# A helical minibinder against a Bacillota nucleotidyltransferase domain

This site asked a binder to cover nonpolar side chains while also accommodating the charged residues and exposed backbone beside them. The target was a nucleotidyltransferase domain-containing protein from Bacillota, and the binder was a 72-residue design with two helices joined by a loop.

Target sequence: MGQYQQKTPEFLIEYVKRISTILQDDFIAAKLYGSFARGEQTDDSDIDIVIFTKKTQDQYISLMKKIVDVTMEYNDKYNVWISPVFQNYELFKQREKIVPYYQNIQKEGIRIG

Starting binder: DIREEIRKLRALIKFVEKQVKKWKRIIKEEENHEDGDPGEIEEDMKILKALEEFLKELRKMFRKVREMMKKM

All structures and binding effects were computed with a model rather than measured. Each trial edited the best design so far, called the incumbent, and was compared with it.

## Contacts along both helices

Trial 1 put histidine in place of Arg7 and lysine in place of Ile47. Arg7, in helix 1, had rested on the target's Met72 and paired with Asp76; Ile47, in helix 2, had touched its Thr56. Following these edits, the predicted complex was less stable. His7 found no lasting partner, while Lys47 reached Gln57, Tyr60 and the Phe86 backbone. Salt bridges to the target's Arg95 also disappeared, so lost charge pairing may have mattered, though neither edit was tested alone.

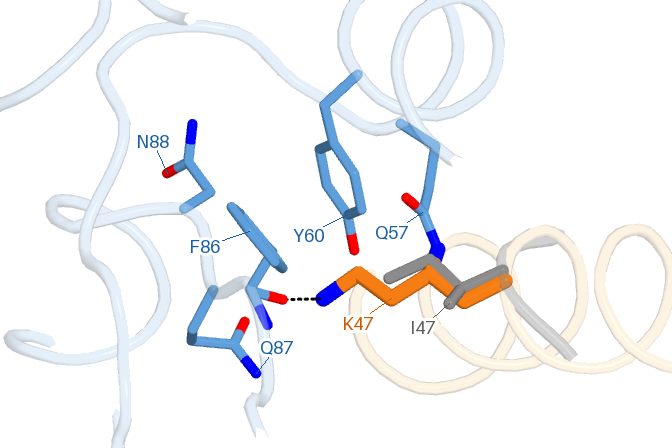
Lysine in place of Ile47 near target Gln57, Tyr60 and Phe86, with the old binder overlaid on the new pose, the old side chain gray, the new one orange and target residues blue. Throughout, dashed lines are the polar contacts of just the one model drawn; a bond that most other predictions lack is treated as absent in the text.

Trial 2 placed serine at Lys18 and leucine at Gln19. Lys18 had paired with the target's Asp48 and contacted Ser83 and Val85, while Gln19 had hydrogen-bonded to the backbone of Pro84 and Phe86. Put simply, the edits were predicted to make the binder stick less tightly. Ser18 only grazed Trp81, and Leu19 scarcely reached Val68, Ser83 and Pro84. Together they probably left too little holding this target strand.

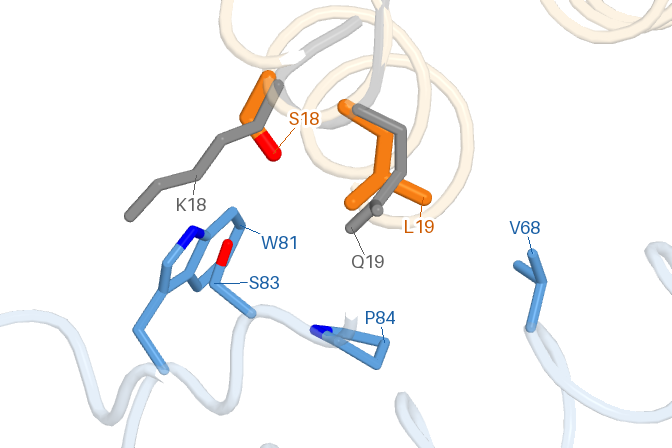
Serine and leucine in place of Lys18 and Gln19 near target Val68, Trp81, Ser83 and Pro84, with the old binder overlaid on the new pose.

Trial 3 used lysine in place of Glu43, a helix 2 residue that brushed the target's Leu91. For this variant, predicted binding persisted essentially unchanged. Lys43 was just as marginal a contact, which likely explained the tolerance of a reversed charge.

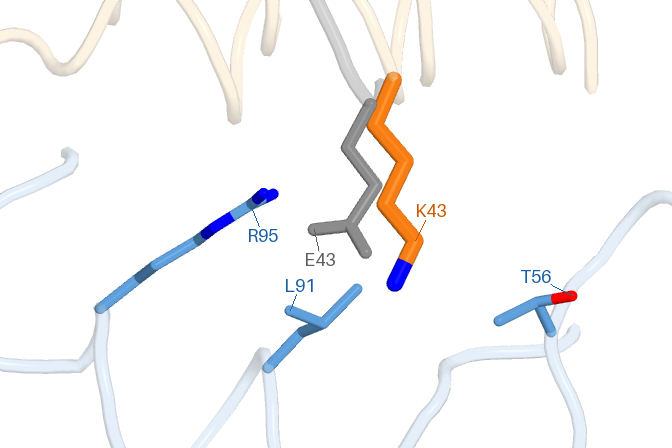
Lysine in place of Glu43, with target Thr56, Leu91 and Arg95.

Trial 4 put histidine in place of Phe54, which lay in helix 2 against the target's Ile61 and Met64. The variant was predicted to bind less tightly than the incumbent. His54 lost that packing and only skimmed Lys65. A smaller, more polar ring was presumably a poor cover for this greasy patch.

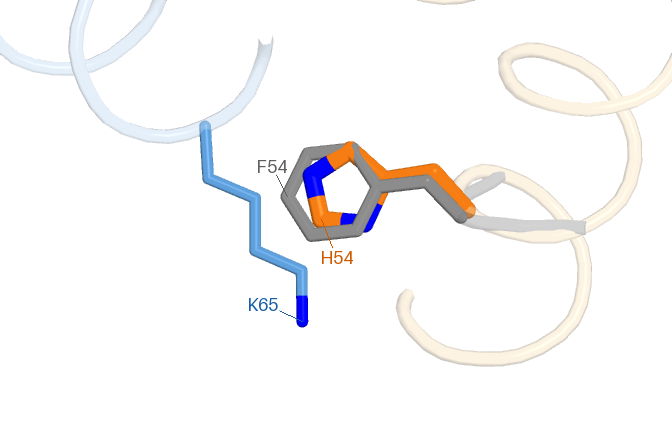
Histidine in place of Phe54 near target Lys65, with the old binder overlaid on the new pose.

## The strand around Ser83 and the binder's loop

Trial 5 combined leucine in place of Lys18, the partner of target Asp48 and Ser83, with valine in place of Ile47, which touched Thr56. Predicted binding was steady. Leu18 gave up the polar bonds but still lay on Ser83 and Val85, and Val47 hardly met the target. Packing at position 18 may therefore have sufficed without the salt bridge.

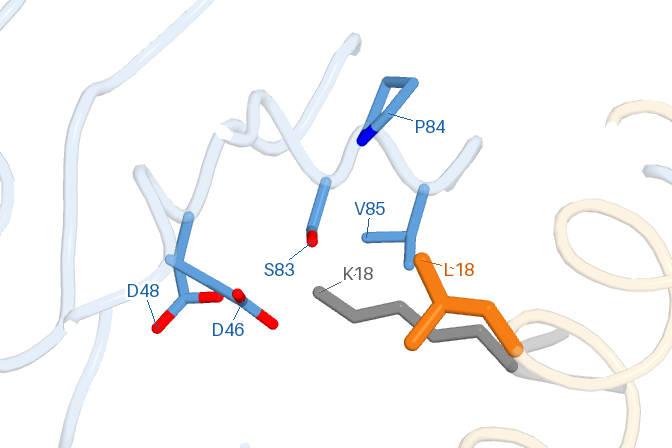
Leucine in place of Lys18, with target Asp48, Ser83 and Val85.

Trial 6 tried tyrosine in place of Lys18, along with leucine in place of Phe15, whose ring covered the target's Met64, Val68, Pro84 and Phe86. Following these edits, the modelled complex was about equally stable. Leu15 kept all those neighbors except Phe86, Tyr18 leaned on Ser83, and binder Lys8 gained a salt bridge to Asp69. Position 15 apparently did not require an aromatic ring.

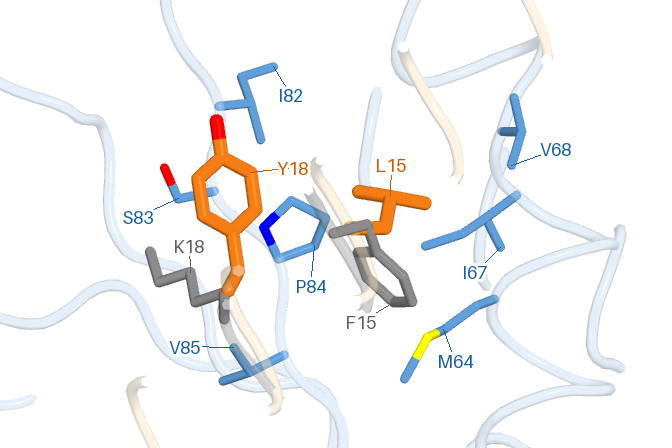
Leucine and tyrosine in place of Phe15 and Lys18, with target Met64, Val68, Ser83 and Pro84.

Trial 7 tested leucine alone in place of Gln19, which bonded to the target backbone at Pro84 and Phe86. This was expected to make the binder stick less tightly. Leu19 packed against Met64 and Val85 but could not form those hydrogen bonds. A bulky nonpolar group may have left the nearby backbone covered yet unpaired.

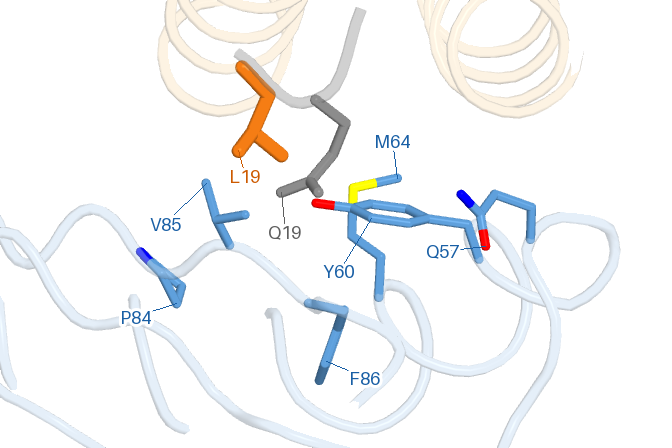
Leucine in place of Gln19, with target Met64, Pro84, Val85 and Phe86.

Trial 8 put tryptophan in place of Gly36, a loop residue only faintly in contact with the target's Ile98. Binding probably persisted unchanged, according to the model. Trp36 settled on Arg95 and Val99, while binder Glu40 stopped packing on Arg95, so the ring may have traded one contact for another.

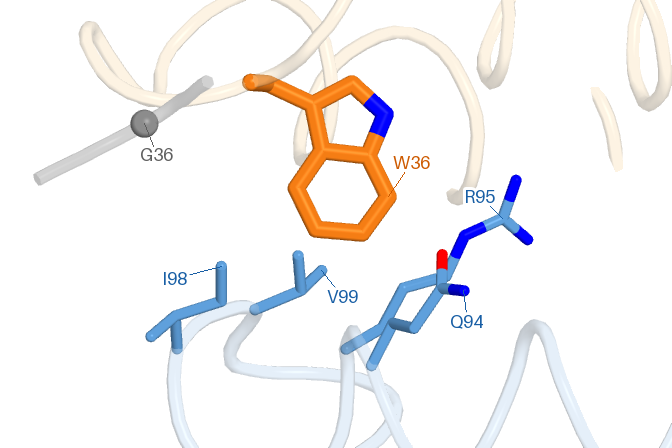
Tryptophan in place of Gly36, with target Arg95, Ile98 and Val99.

Trial 9 returned to Gln19 and its bonds to the target backbone, putting threonine in its place. The variant was predicted to bind about as tightly as the incumbent. Thr19 also lacked those bonds and touched Gln57 instead. Their loss alone therefore could not explain the leucine result; a small polar residue perhaps left the backbone more accessible to water.

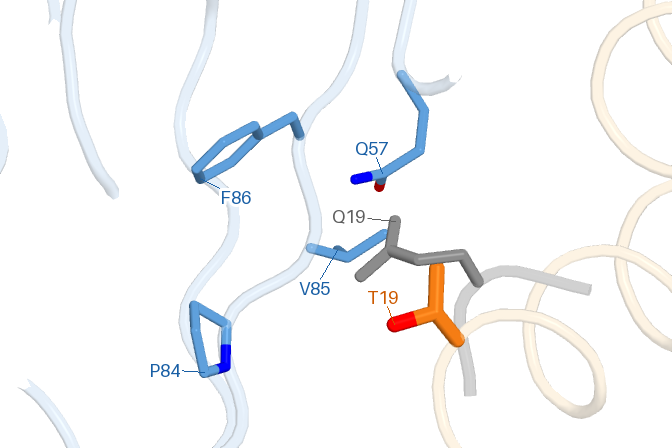
Threonine in place of Gln19, with target Gln57, Pro84, Val85 and Phe86.

## The target helix around Val68

Trial 10 used histidine in place of Lys8, which lay on the target's Met72 and near the like charge of Lys65. Predicted binding was lower. His8 made no persistent contact, suggesting that lysine's long reach was worth more than any repulsion it suffered.

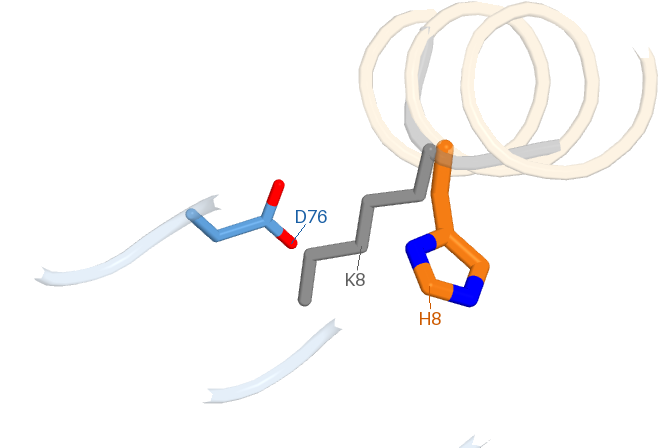
Histidine in place of Lys8 near target Asp76, with the old binder overlaid on the new pose.

Trial 11 put arginine in place of Lys14, which grazed the target's Trp81, and methionine in place of Phe15, which covered Met64, Val68, Pro84 and Phe86. Following these edits, the predicted complex was more stable, and the variant became the incumbent. Arg14 packed on Trp81, Met15 exchanged Phe86 for Ile67, and binder Lys8 paired with Asp69. Arginine's flat charged group suits an aromatic face, and flexible methionine can fill an uneven surface, so either could have contributed.

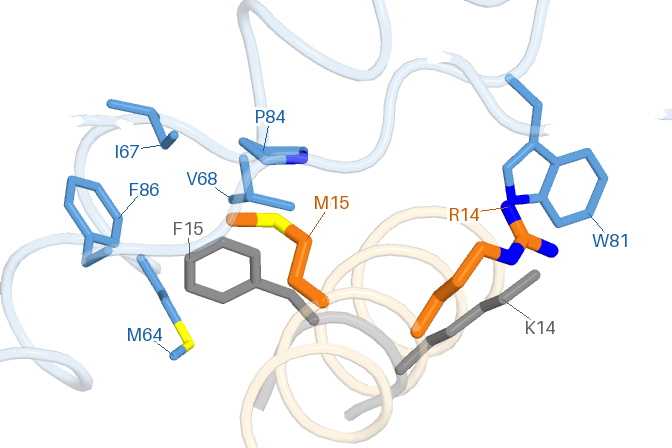
Arginine and methionine in place of Lys14 and Phe15, with target Met64, Ile67, Val68, Trp81 and Pro84.

Trial 12 tried isoleucine in place of the new Met15, seated among the target's Met64, Ile67, Val68 and Pro84. The binder was predicted to stick much as before, and methionine stayed. Ile15 reached Thr71 instead of Ile67, suggesting that the patch accepted different nonpolar shapes of similar size.

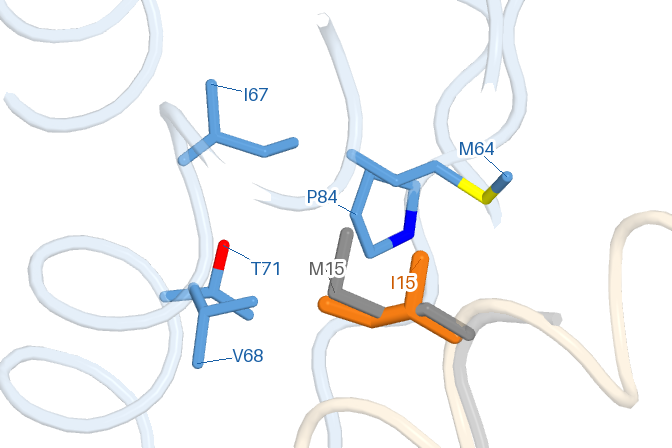
Isoleucine in place of Met15, with target Met64, Ile67, Val68, Thr71 and Pro84.

Trial 13 placed alanine at that same Met15 and methionine at Ile26, which rested on the target's Val99, Tyr101 and Tyr102. For this variant, predicted binding deteriorated. Ala15 barely reached Met64 and Val68, and Met26 lost Tyr101. Underfilling the patch at position 15 was a plausible cause, though the two losses could not be separated.

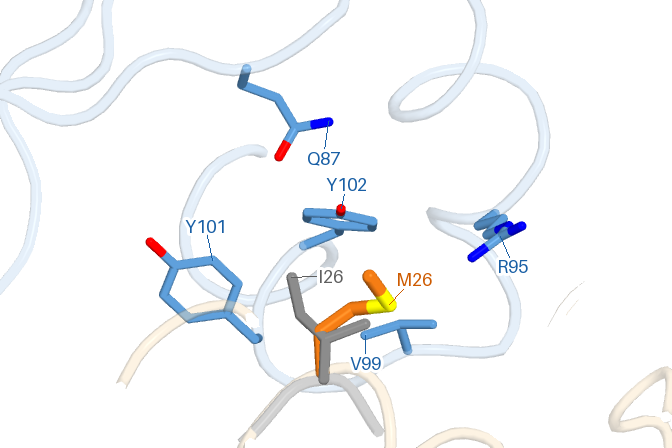
Methionine in place of Ile26, with target Val99, Tyr101 and Tyr102.

## The surface around Tyr101 and Gln57

Trial 14 put arginine in place of Glu29 and asparagine in place of Asp44. Glu29 had lain along the target's Val99, Pro100 and Tyr101, bonding to the Tyr101 backbone, while Asp44 had paired with Arg95. The variant was predicted to bind far less tightly than the incumbent. Arg29 retained only Pro100, and Asn44 merely brushed Gln57. Arginine cannot accept a backbone hydrogen bond through its side chain as glutamate can, and both edits made the binder more positive near the target's Arg95 and Lys97; these effects may have compounded.

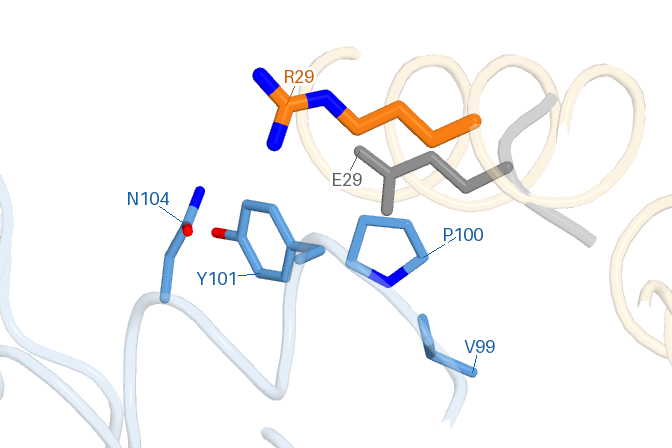
Arginine in place of Glu29, with target Val99, Pro100 and Tyr101.

Trial 15 used glutamine alone in place of Glu29, the partner of the target's Tyr101 backbone. Predicted binding held steady, and glutamate stayed. Gln29 preserved both the packing and the hydrogen bond, implying that shape and an accepting oxygen mattered more than charge.

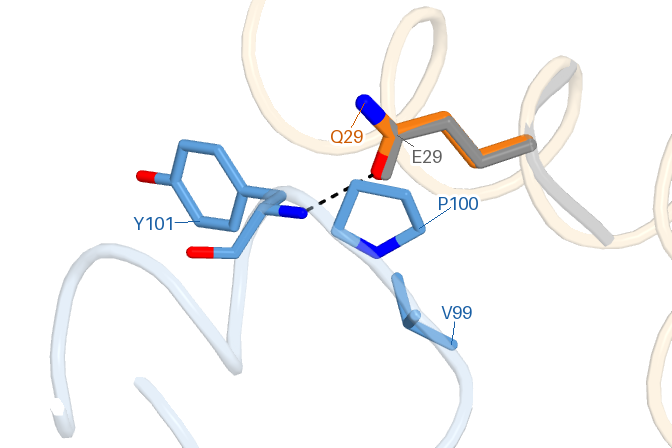
Glutamine in place of Glu29, with target Val99, Pro100 and Tyr101.

Trial 16 put asparagine in place of Trp23, which packed against the target's Gln57. Following this edit, the modelled complex was more stable, and it became the incumbent. Asn23 hardly touched Gln57. Binder Asp44 now hydrogen-bonded to that residue instead of pairing with Arg95, which bonded to the backbone of binder Asp35. Removing the large ring may have eased crowding, but the contacts offered no clear explanation.

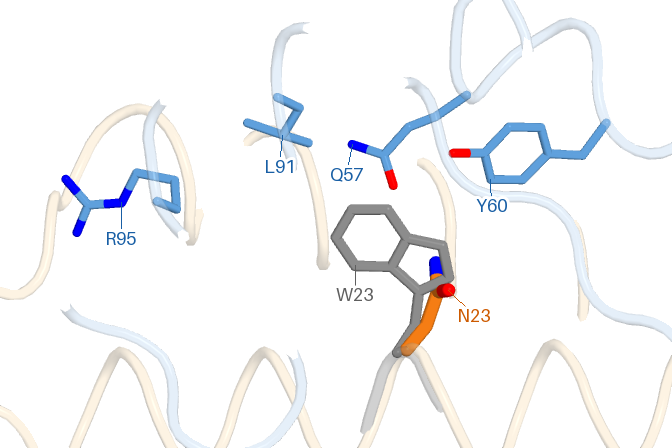
Asparagine in place of Trp23, with target Gln57, Tyr60 and Arg95.

Trial 17 placed isoleucine at Ala11, which touched the target's Met72, and tyrosine at Lys22, which lay on Val85, Gln87 and Tyr101 and bonded to Gln87 and the Phe86 backbone. Put simply, the edits were predicted to make the binder stick more tightly, and both were kept. Ile11 spread over Val68, Thr71, Met72 and Trp81. Tyr22 lost the backbone bond but kept the one to Gln87 and extended to Ile105. Binder Glu40 and Asp44 also regained salt bridges to Arg95. Fuller nonpolar coverage probably helped, though each edit's share was unknown.

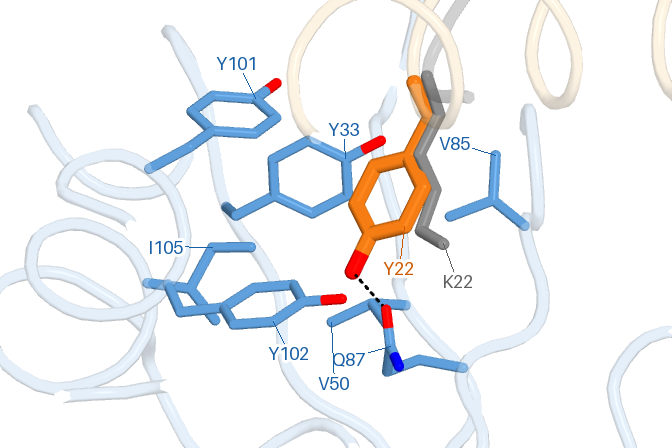
Tyrosine in place of Lys22, with target Val85, Gln87, Tyr101 and Ile105.

## The assembled interface

The best design came from trial 17 and carried Ile11, Arg14, Met15, Tyr22 and Asn23. It was predicted to bind far better than the starting design, with a confidently modelled interface.

Final binder: DIREEIRKLRILIRMVEKQVKYNKRIIKEEENHEDGDPGEIEEDMKILKALEEFLKELRKMFRKVREMMKKM

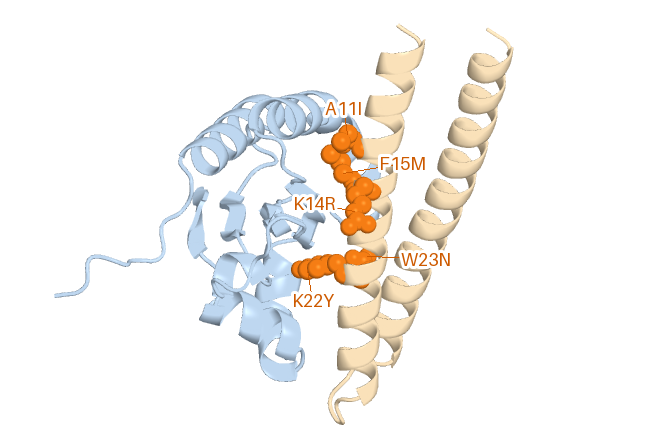
The final complex, with the target pale blue, the binder pale orange and side chains that differ from the start as orange spheres.

The predictions favored a well-filled nonpolar face on helix 1. That meant isoleucine at binder position 11 and methionine or isoleucine at 15 over the target's Val68 region, with Tyr22 and Ile26 against its Tyr101 region. Phe54 supplied nonpolar cover for Ile61 from helix 2. At the edges, the favored designs had long basic residues at 7, 8 and 14, reaching target Asp76, Asp69 and Trp81, and acidic residues facing Arg95. Position 19 suited glutamine or threonine, position 29 glutamate or glutamine, and position 23 did better with asparagine than tryptophan. Positions 36 and 43 tolerated the edits tried, as did 18 when its side chain still packed on Ser83.

The predictions argued against histidine at binder positions 8 and 54 and leucine at 19. Paired edits also cautioned against shrinking position 15 to alanine and, most strongly, against arginine at 29 combined with loss of the acid at 44.